Designing a nanobody against an Agrobacterium toxin

The target is a toxin from Agrobacterium.

Target sequence: MRAYRLTPKAQIDLELIWDYTEKSWGVSQAEVYVQSIRKTLEGLADGSVISQSAEHIRKKYRKSLIGSHIIFFKENNNAVEVVRILHHRMDTSRL

Starting nanobody, numbered sequentially along the chain: QVQLVESGGGLVQAGDSLTLSCAASGRTFFILTMGWFRQHPGKEREFVASITASGGSTYYADSVKGRFTISRDDVKNMVYLQMNSLKPEDTAVYYCAAAYIFSPTITAEDVSYWGQGTQVTVSS

In silico complex, binder last:
Amino acid sequence: MRAYRLTPKAQIDLELIWDYTEKSWGVSQAEVYVQSIRKTLEGLADGSVISQSAEHIRKKYRKSLIGSHIIFFKENNNAVEVVRILHHRMDTSRL
Amino acid sequence: QVQLVESGGGLVQAGDSLTLSCAASGRTFFILTMGWFRQHPGKEREFVASITASGGSTYYADSVKGRFTISRDDVKNMVYLQMNSLKPEDTAVYYCAAAYIFSPTITAEDVSYWGQGTQVTVSS
Repeated sequence: MRAYRLTPKAQIDLELIWDYTEKSWGVSQAEVYVQSIRKTLEGLADGSVISQSAEHIRKKYRKSLIGSHIIFFKENNNAVEVVRILHHRMDTSRL
Repeated sequence: QVQLVESGGGLVQAGDSLTLSCAASGRTFFILTMGWFRQHPGKEREFVASITASGGSTYYADSVKGRFTISRDDVKNMVYLQMNSLKPEDTAVYYCAAAYIFSPTITAEDVSYWGQGTQVTVSS
């Protein structure tokens, strides 16, 4: 089983997603949504979730859509490294 | 931000049991891998135990296997370390740790948040 880990920027992204979702729709919706992100990360690590190439943005990058967000990540020998978790309408030119 | 506060440390006799608790004050607790590290006098922090989010897979350092049990309560945002059959060699400051990682292999560099530590002293 492959592991996943979040870079410091991805950790901040996730915390901001929580804060925004909680303010907009309450704690229960934030829990449901962030759990769906976690389940997607687990699926990327074990290979059960399909991802797409994001090499047009950066070498070796992959992406996966979850809800209103895109998970950008790299695959290493022993882990999925989550680089960013960005809203799907955000400009990615500065990744 | 996640804040971690340990409690339950103290002075015990060899062979005794002790339960450490870690209260987490973060909204992303349920996505974090939680763990315990310990630091013997004059040494670096060493891994003791970890428990992953979802499903609760647990991992232990060889020196504590069969004696220590890690658990978590996602409703109360608590992590516990049950320490049985304590030995003088278990004397250390114990730290609660949180990491954004789903892996049995947690190093100190993987840790995103540390508690302030609680002293455990096991006398002969």

The structures and outcomes below are computed predictions, plausible but not confirmed by measurement.

Problem: What happens when the nanobody takes the mutation T28L in its CDR1 loop?

Solution: The design is predicted to bind more tightly than the starting nanobody and becomes the baseline. Threonine only grazes the target's W18, whereas leucine rests against both W18 and E15. The larger nonpolar side chain probably covers this part of the target helix better.

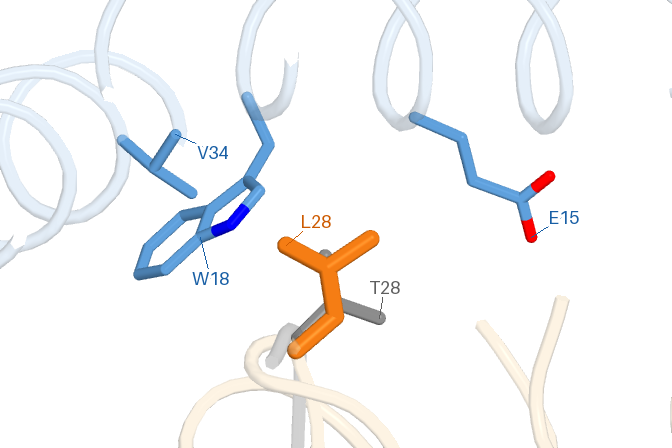
T28L, with the old side chain in gray, the new one in orange and target residues E15, W18 and V34 in blue. These views use one predicted model apiece and draw its polar contacts as dashes; the description keeps to bonds found in a majority of the models.

Problem: How does the baseline respond to I31L in CDR1, S54A in CDR2 and S112N in CDR3, made together?

Solution: It is predicted to bind more weakly, so none is kept. Position 31 adds the target's V34 to its contacts with L14 and R38. However, replacing the serines removes the hydrogen bonds from S54 to target R38 and from S112 to target Q11. The binder's Y100 and Y113 also lose theirs to target E15. These polar losses may outweigh the extra packing, though no single mutation can be blamed.

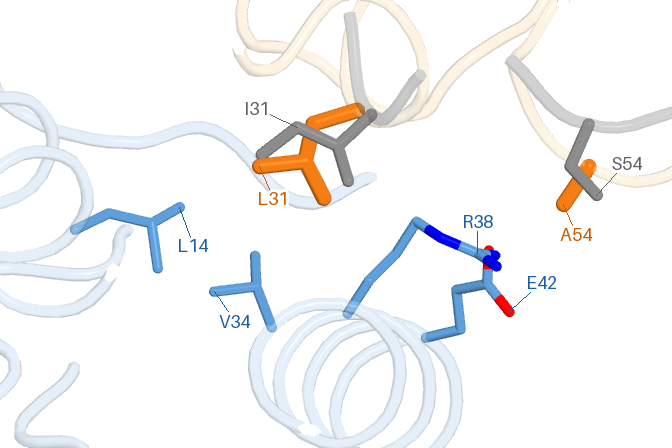
I31L and S54A with target residues L14, V34, R38 and E42.

Problem: What does Y100M do in CDR3?

Solution: With methionine, the nanobody is predicted to bind more weakly, and Y100 stays. Tyrosine lies against the target's L6 and Q11, hydrogen bonds to E15 and pairs its backbone with that of L6. Methionine retains only the Q11 contact. The ring and its hydroxyl seem to steady the loop between a target strand and the neighboring helix.

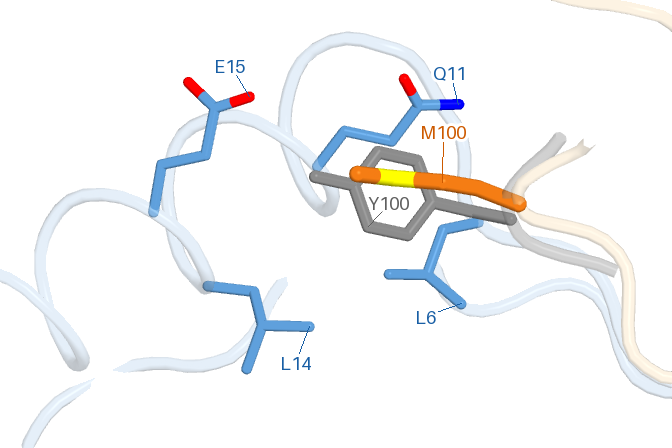
Y100M with target residues L6, Q11, L14 and E15.

Problem: R27K exchanges one positive side chain for another in CDR1. What follows?

Solution: Predicted binding is about the same, so the baseline keeps arginine. Arginine contacts the target's W18, while lysine also reaches E15 and forms a salt bridge with D19. Elsewhere, the binder's F102 loses contact with target E42. The changes may offset each other, or the salt bridge may be worth little, as is common on protein surfaces.

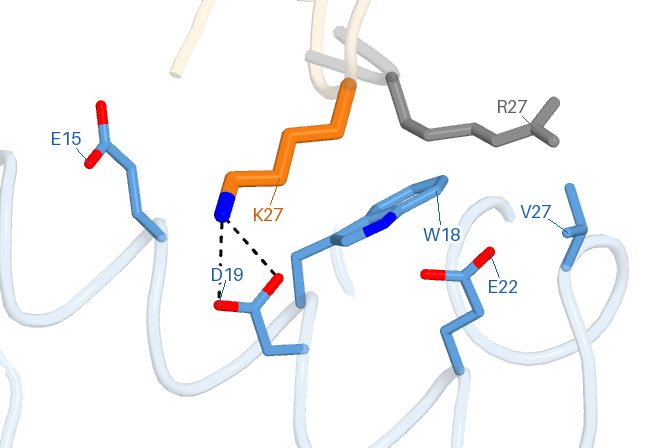
R27K with target residues E15, W18, D19 and E22.

Problem: How does F102S in CDR3 affect the design?

Solution: It is predicted to bind far more tightly and becomes the new baseline. Phenylalanine touches the target's M1, Y4 and E42, and its backbone hydrogen bonds to that of Y4. Serine gives up M1 and E42, keeps the Y4 contacts and adds a hydrogen bond from its side chain to the Y4 backbone. A small polar residue may fit this strand edge more comfortably than a bulky ring.

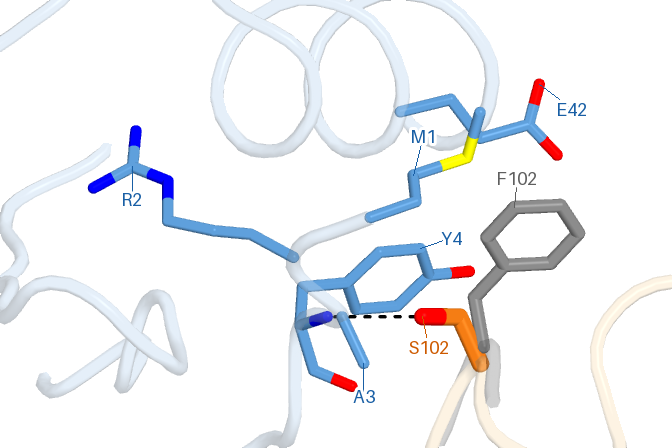
F102S with target residues M1, A3, Y4 and E42.

Problem: S102T adds a methyl group at the same position. What is the effect?

Solution: This design is predicted to bind far more weakly and is dropped. The contacts do not explain why: threonine reproduces serine's packing and hydrogen bonds with target Y4, and the binder's R27 even gains contact with target D19. Branching so close to the backbone might strain the loop.

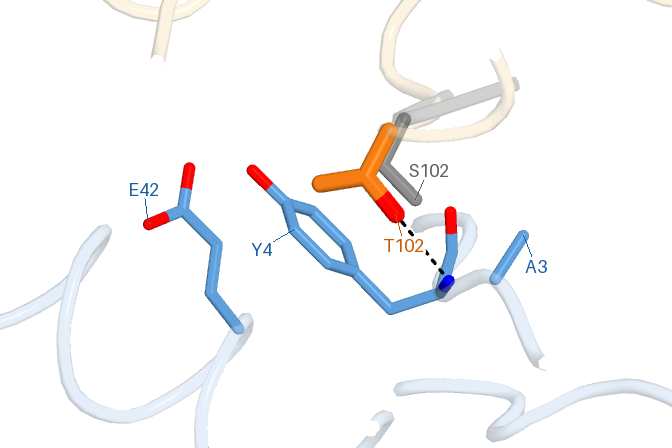
S102T with target residues A3, Y4 and E42.

Problem: What about S102I, which puts a nonpolar side chain there?

Solution: Isoleucine gives a design predicted to bind far more weakly, so serine remains. Backbone pairing and packing with target Y4 survive, but the side-chain hydrogen bond is gone. New contacts, from I102 to target E42 and from the binder's I31 to target V34, do not compensate. As with threonine, bulk or branching is a plausible cause.

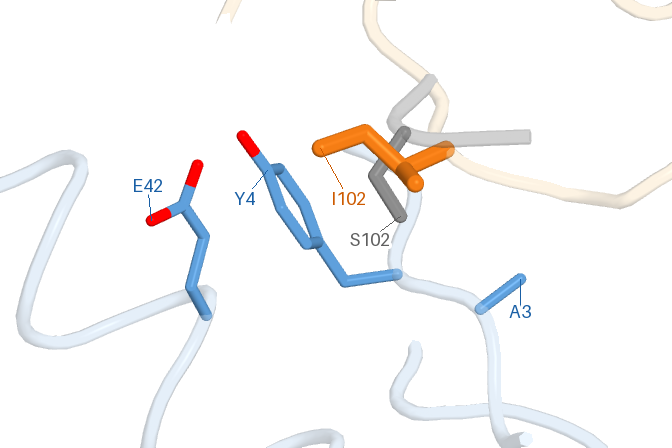
S102I with target residues A3, Y4 and E42.

Problem: How does a design with R27P and I31V in CDR1 and Y113T in CDR3 compare with the baseline?

Solution: It is predicted to bind more tightly, and all three mutations are carried forward. P27 still meets the target's W18 and V31 still meets R38, while the binder's L28 now also reaches target L14. Position 113 loses its hydrogen bond to target E15 and has no lasting contact, and the binder's S112 loses its bond to target Q11. Proline may stiffen CDR1 in a useful shape, but the three contributions cannot be separated.

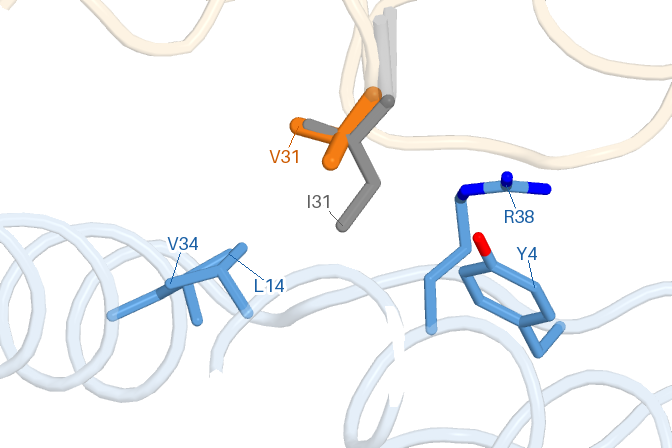
I31V with target residues Y4, L14, V34 and R38.

Problem: On this baseline, what comes of restoring the original CDR3 residue with S102F?

Solution: The nanobody is predicted to bind far more weakly, and S102 is retained. The ring regains the target's M1 and preserves backbone pairing with Y4, but it cannot supply serine's side-chain hydrogen bond. The preference for serine over phenylalanine thus holds in both backgrounds.

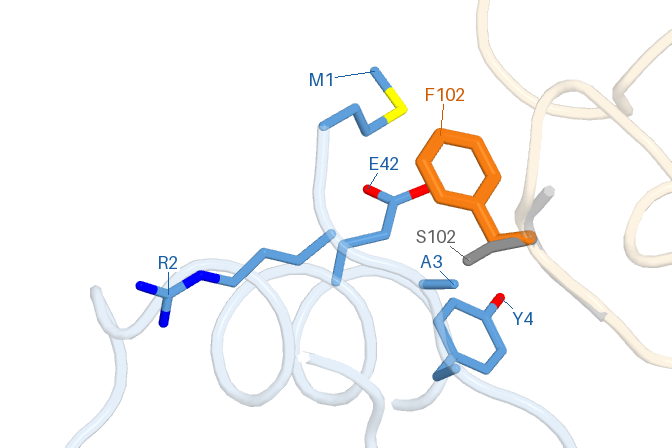
S102F with target residues M1, A3, Y4 and E42.

Problem: I101V shortens a CDR3 side chain by one carbon. How does the design fare?

Solution: It is predicted to bind about as tightly as the baseline, which keeps I101. Both residues lie against R5 on the target strand, so isoleucine's extra carbon appears to add little.

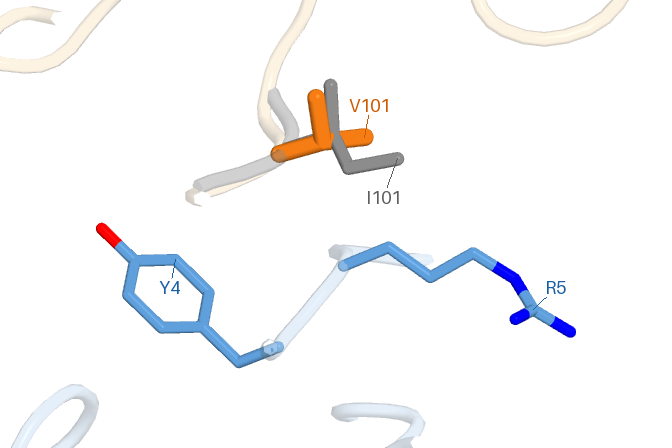
I101V with target residues Y4 and R5.

Problem: What results from combining F30L in CDR1 with S102F and D110E in CDR3?

Solution: The combination is predicted to bind far more weakly and is set aside. The binder's F30 spans target W18, E31, V34 and Q35. Leucine keeps only E31 and Q35, though its backbone gains a hydrogen bond to R38. Position 102 loses its side-chain bond to target Y4, while E110 preserves the salt bridge to target R5. Elsewhere in the binder, V31 picks up target V34 and S54 loses its bond to R38. Since S102F alone is very costly, it could account for the result.

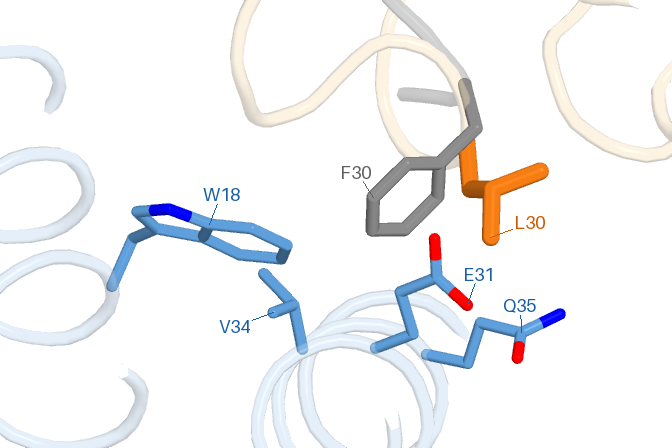
F30L with target residues W18, E31, V34 and Q35.

Problem: What is the joint effect of V31Y in CDR1 and I101N and S102Y in CDR3?

Solution: The baseline stands, as this design is predicted to bind far more weakly. Y31 touches the target's L14 as well as R38, and N101 stays against R5. Y102 reaches target M1 but lacks serine's side-chain bond to Y4, and the binder's Y100 loses its backbone pairing with target L6. A large ring at 102 is a likely contributor, although the other mutations may share responsibility.

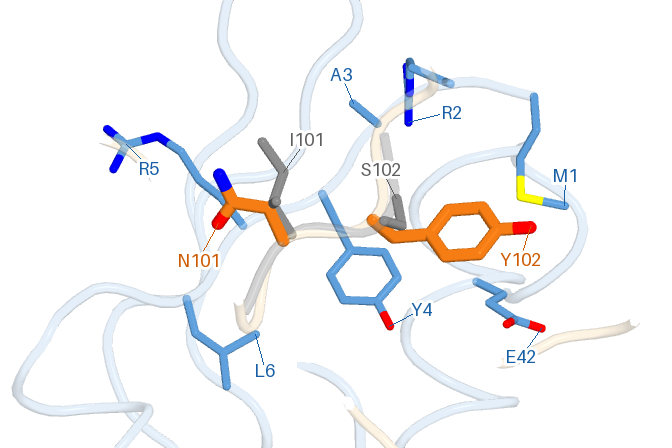
S102Y and I101N with target residues M1, Y4, R5, L6 and E42.

Problem: What happens when L28Y places an aromatic ring in CDR1?

Solution: The design is predicted to bind far more weakly, so leucine stays. Both side chains contact the target's E15 and W18, but only leucine reaches L14. The broad, rigid tyrosine may be unable to settle as closely against the helix.

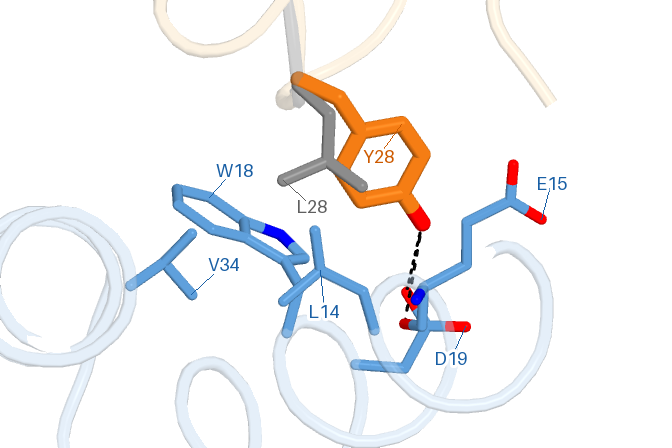
L28Y with target residues L14, E15, W18, D19 and V34.

Problem: How does the CDR3 mutation S102D compare with the baseline?

Solution: With aspartate, the nanobody is predicted to bind more weakly, and serine is kept. Packing and backbone pairing with target Y4 persist, but the side-chain hydrogen bond disappears and a negative charge sits near the target's E42, where repulsion is likely. The penalty is nevertheless smaller than for the beta-branched or aromatic residues, suggesting that shape matters greatly here.

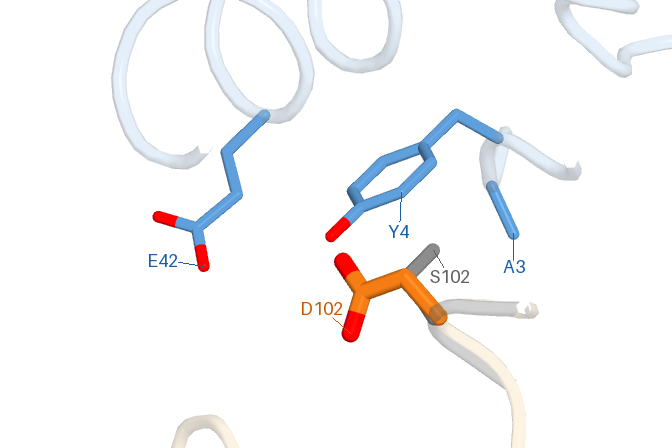
S102D with target residues A3, Y4 and E42.

Problem: What does F30M do in CDR1?

Solution: Predicted binding is essentially unchanged, and the baseline keeps F30. Methionine holds on to the target's W18 and E31 but not V34 or Q35. The binder's V31 shifts from target R38 to L14, S54 loses its hydrogen bond to R38, and Y100 no longer touches L14. The contacts do not show why these losses cost so little.

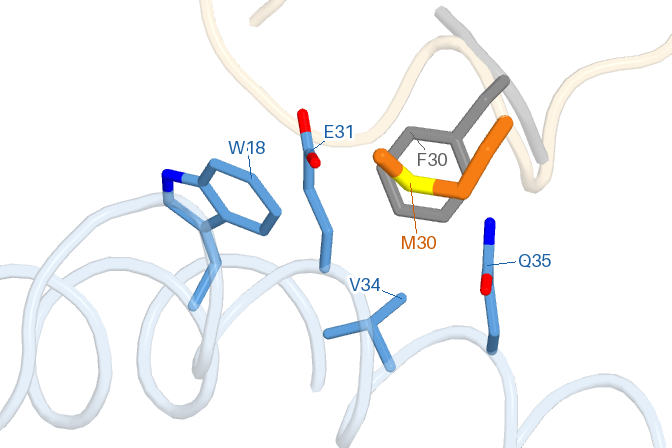
F30M with target residues W18, E31, V34 and Q35.

Problem: What is the effect of S112W in CDR3?

Solution: The design is predicted to bind more weakly and is not adopted. In the baseline, serine only brushes the target's Q11, whereas tryptophan lies against both P8 and Q11. The added contact does not explain the outcome, though accommodating so large a ring may carry a cost.

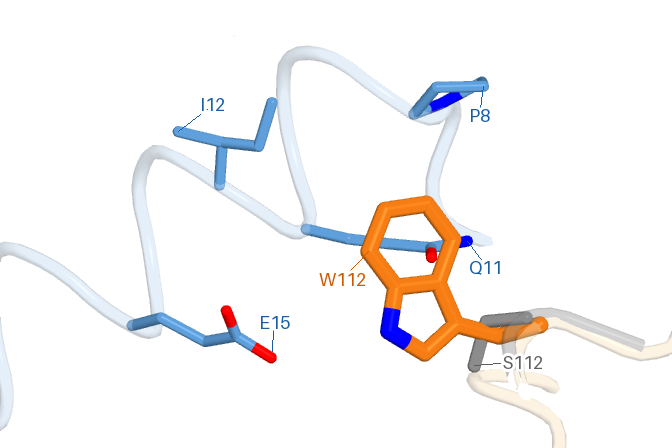
S112W with target residues P8, Q11, I12 and E15.

The best design overall carries R27P, T28L, I31V, F102S and Y113T. It is predicted to bind far more tightly than the starting nanobody, and its interface is modelled with confidence.

Final sequence: QVQLVESGGGLVQAGDSLTLSCAASGPLFFVLTMGWFRQHPGKEREFVASITASGGSTYYADSVKGRFTISRDDVKNMVYLQMNSLKPEDTAVYYCAAAYISSPTITAEDVSTWGQGTQVTVSS

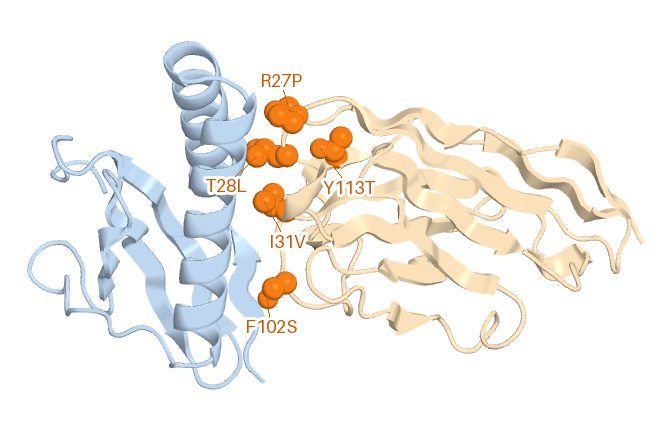
The final complex, with the target in pale blue, the binder in pale orange and side chains that differ from the start as orange spheres.

The predictions favor a binder that covers the target's helices with nonpolar CDR1 side chains. At binder position 28, leucine lies against target L14, E15 and W18 and is preferred to threonine or tyrosine. Position 30 accepts phenylalanine or methionine against target W18 and E31. The compact P27 and V31 meet target W18 and R38, though their benefit is seen only together with Y113T. In CDR2, S54 hydrogen bonds to target R38 and E42.

In CDR3, the predictions favor backbone pairing with the target strand at Y4 and L6. Tyrosine at binder position 100 links that strand to the helix bearing Q11, L14 and E15. Isoleucine or valine at 101 rests on target R5, which also forms a salt bridge with the binder's D110. The clearest preference is for serine at 102, which is small, unbranched and able to hydrogen bond to the target backbone. The predictions argue against aromatic, beta-branched or acidic residues at 102, methionine at 100, tyrosine at 28 and tryptophan at 112, even where the replacement touches more of the target.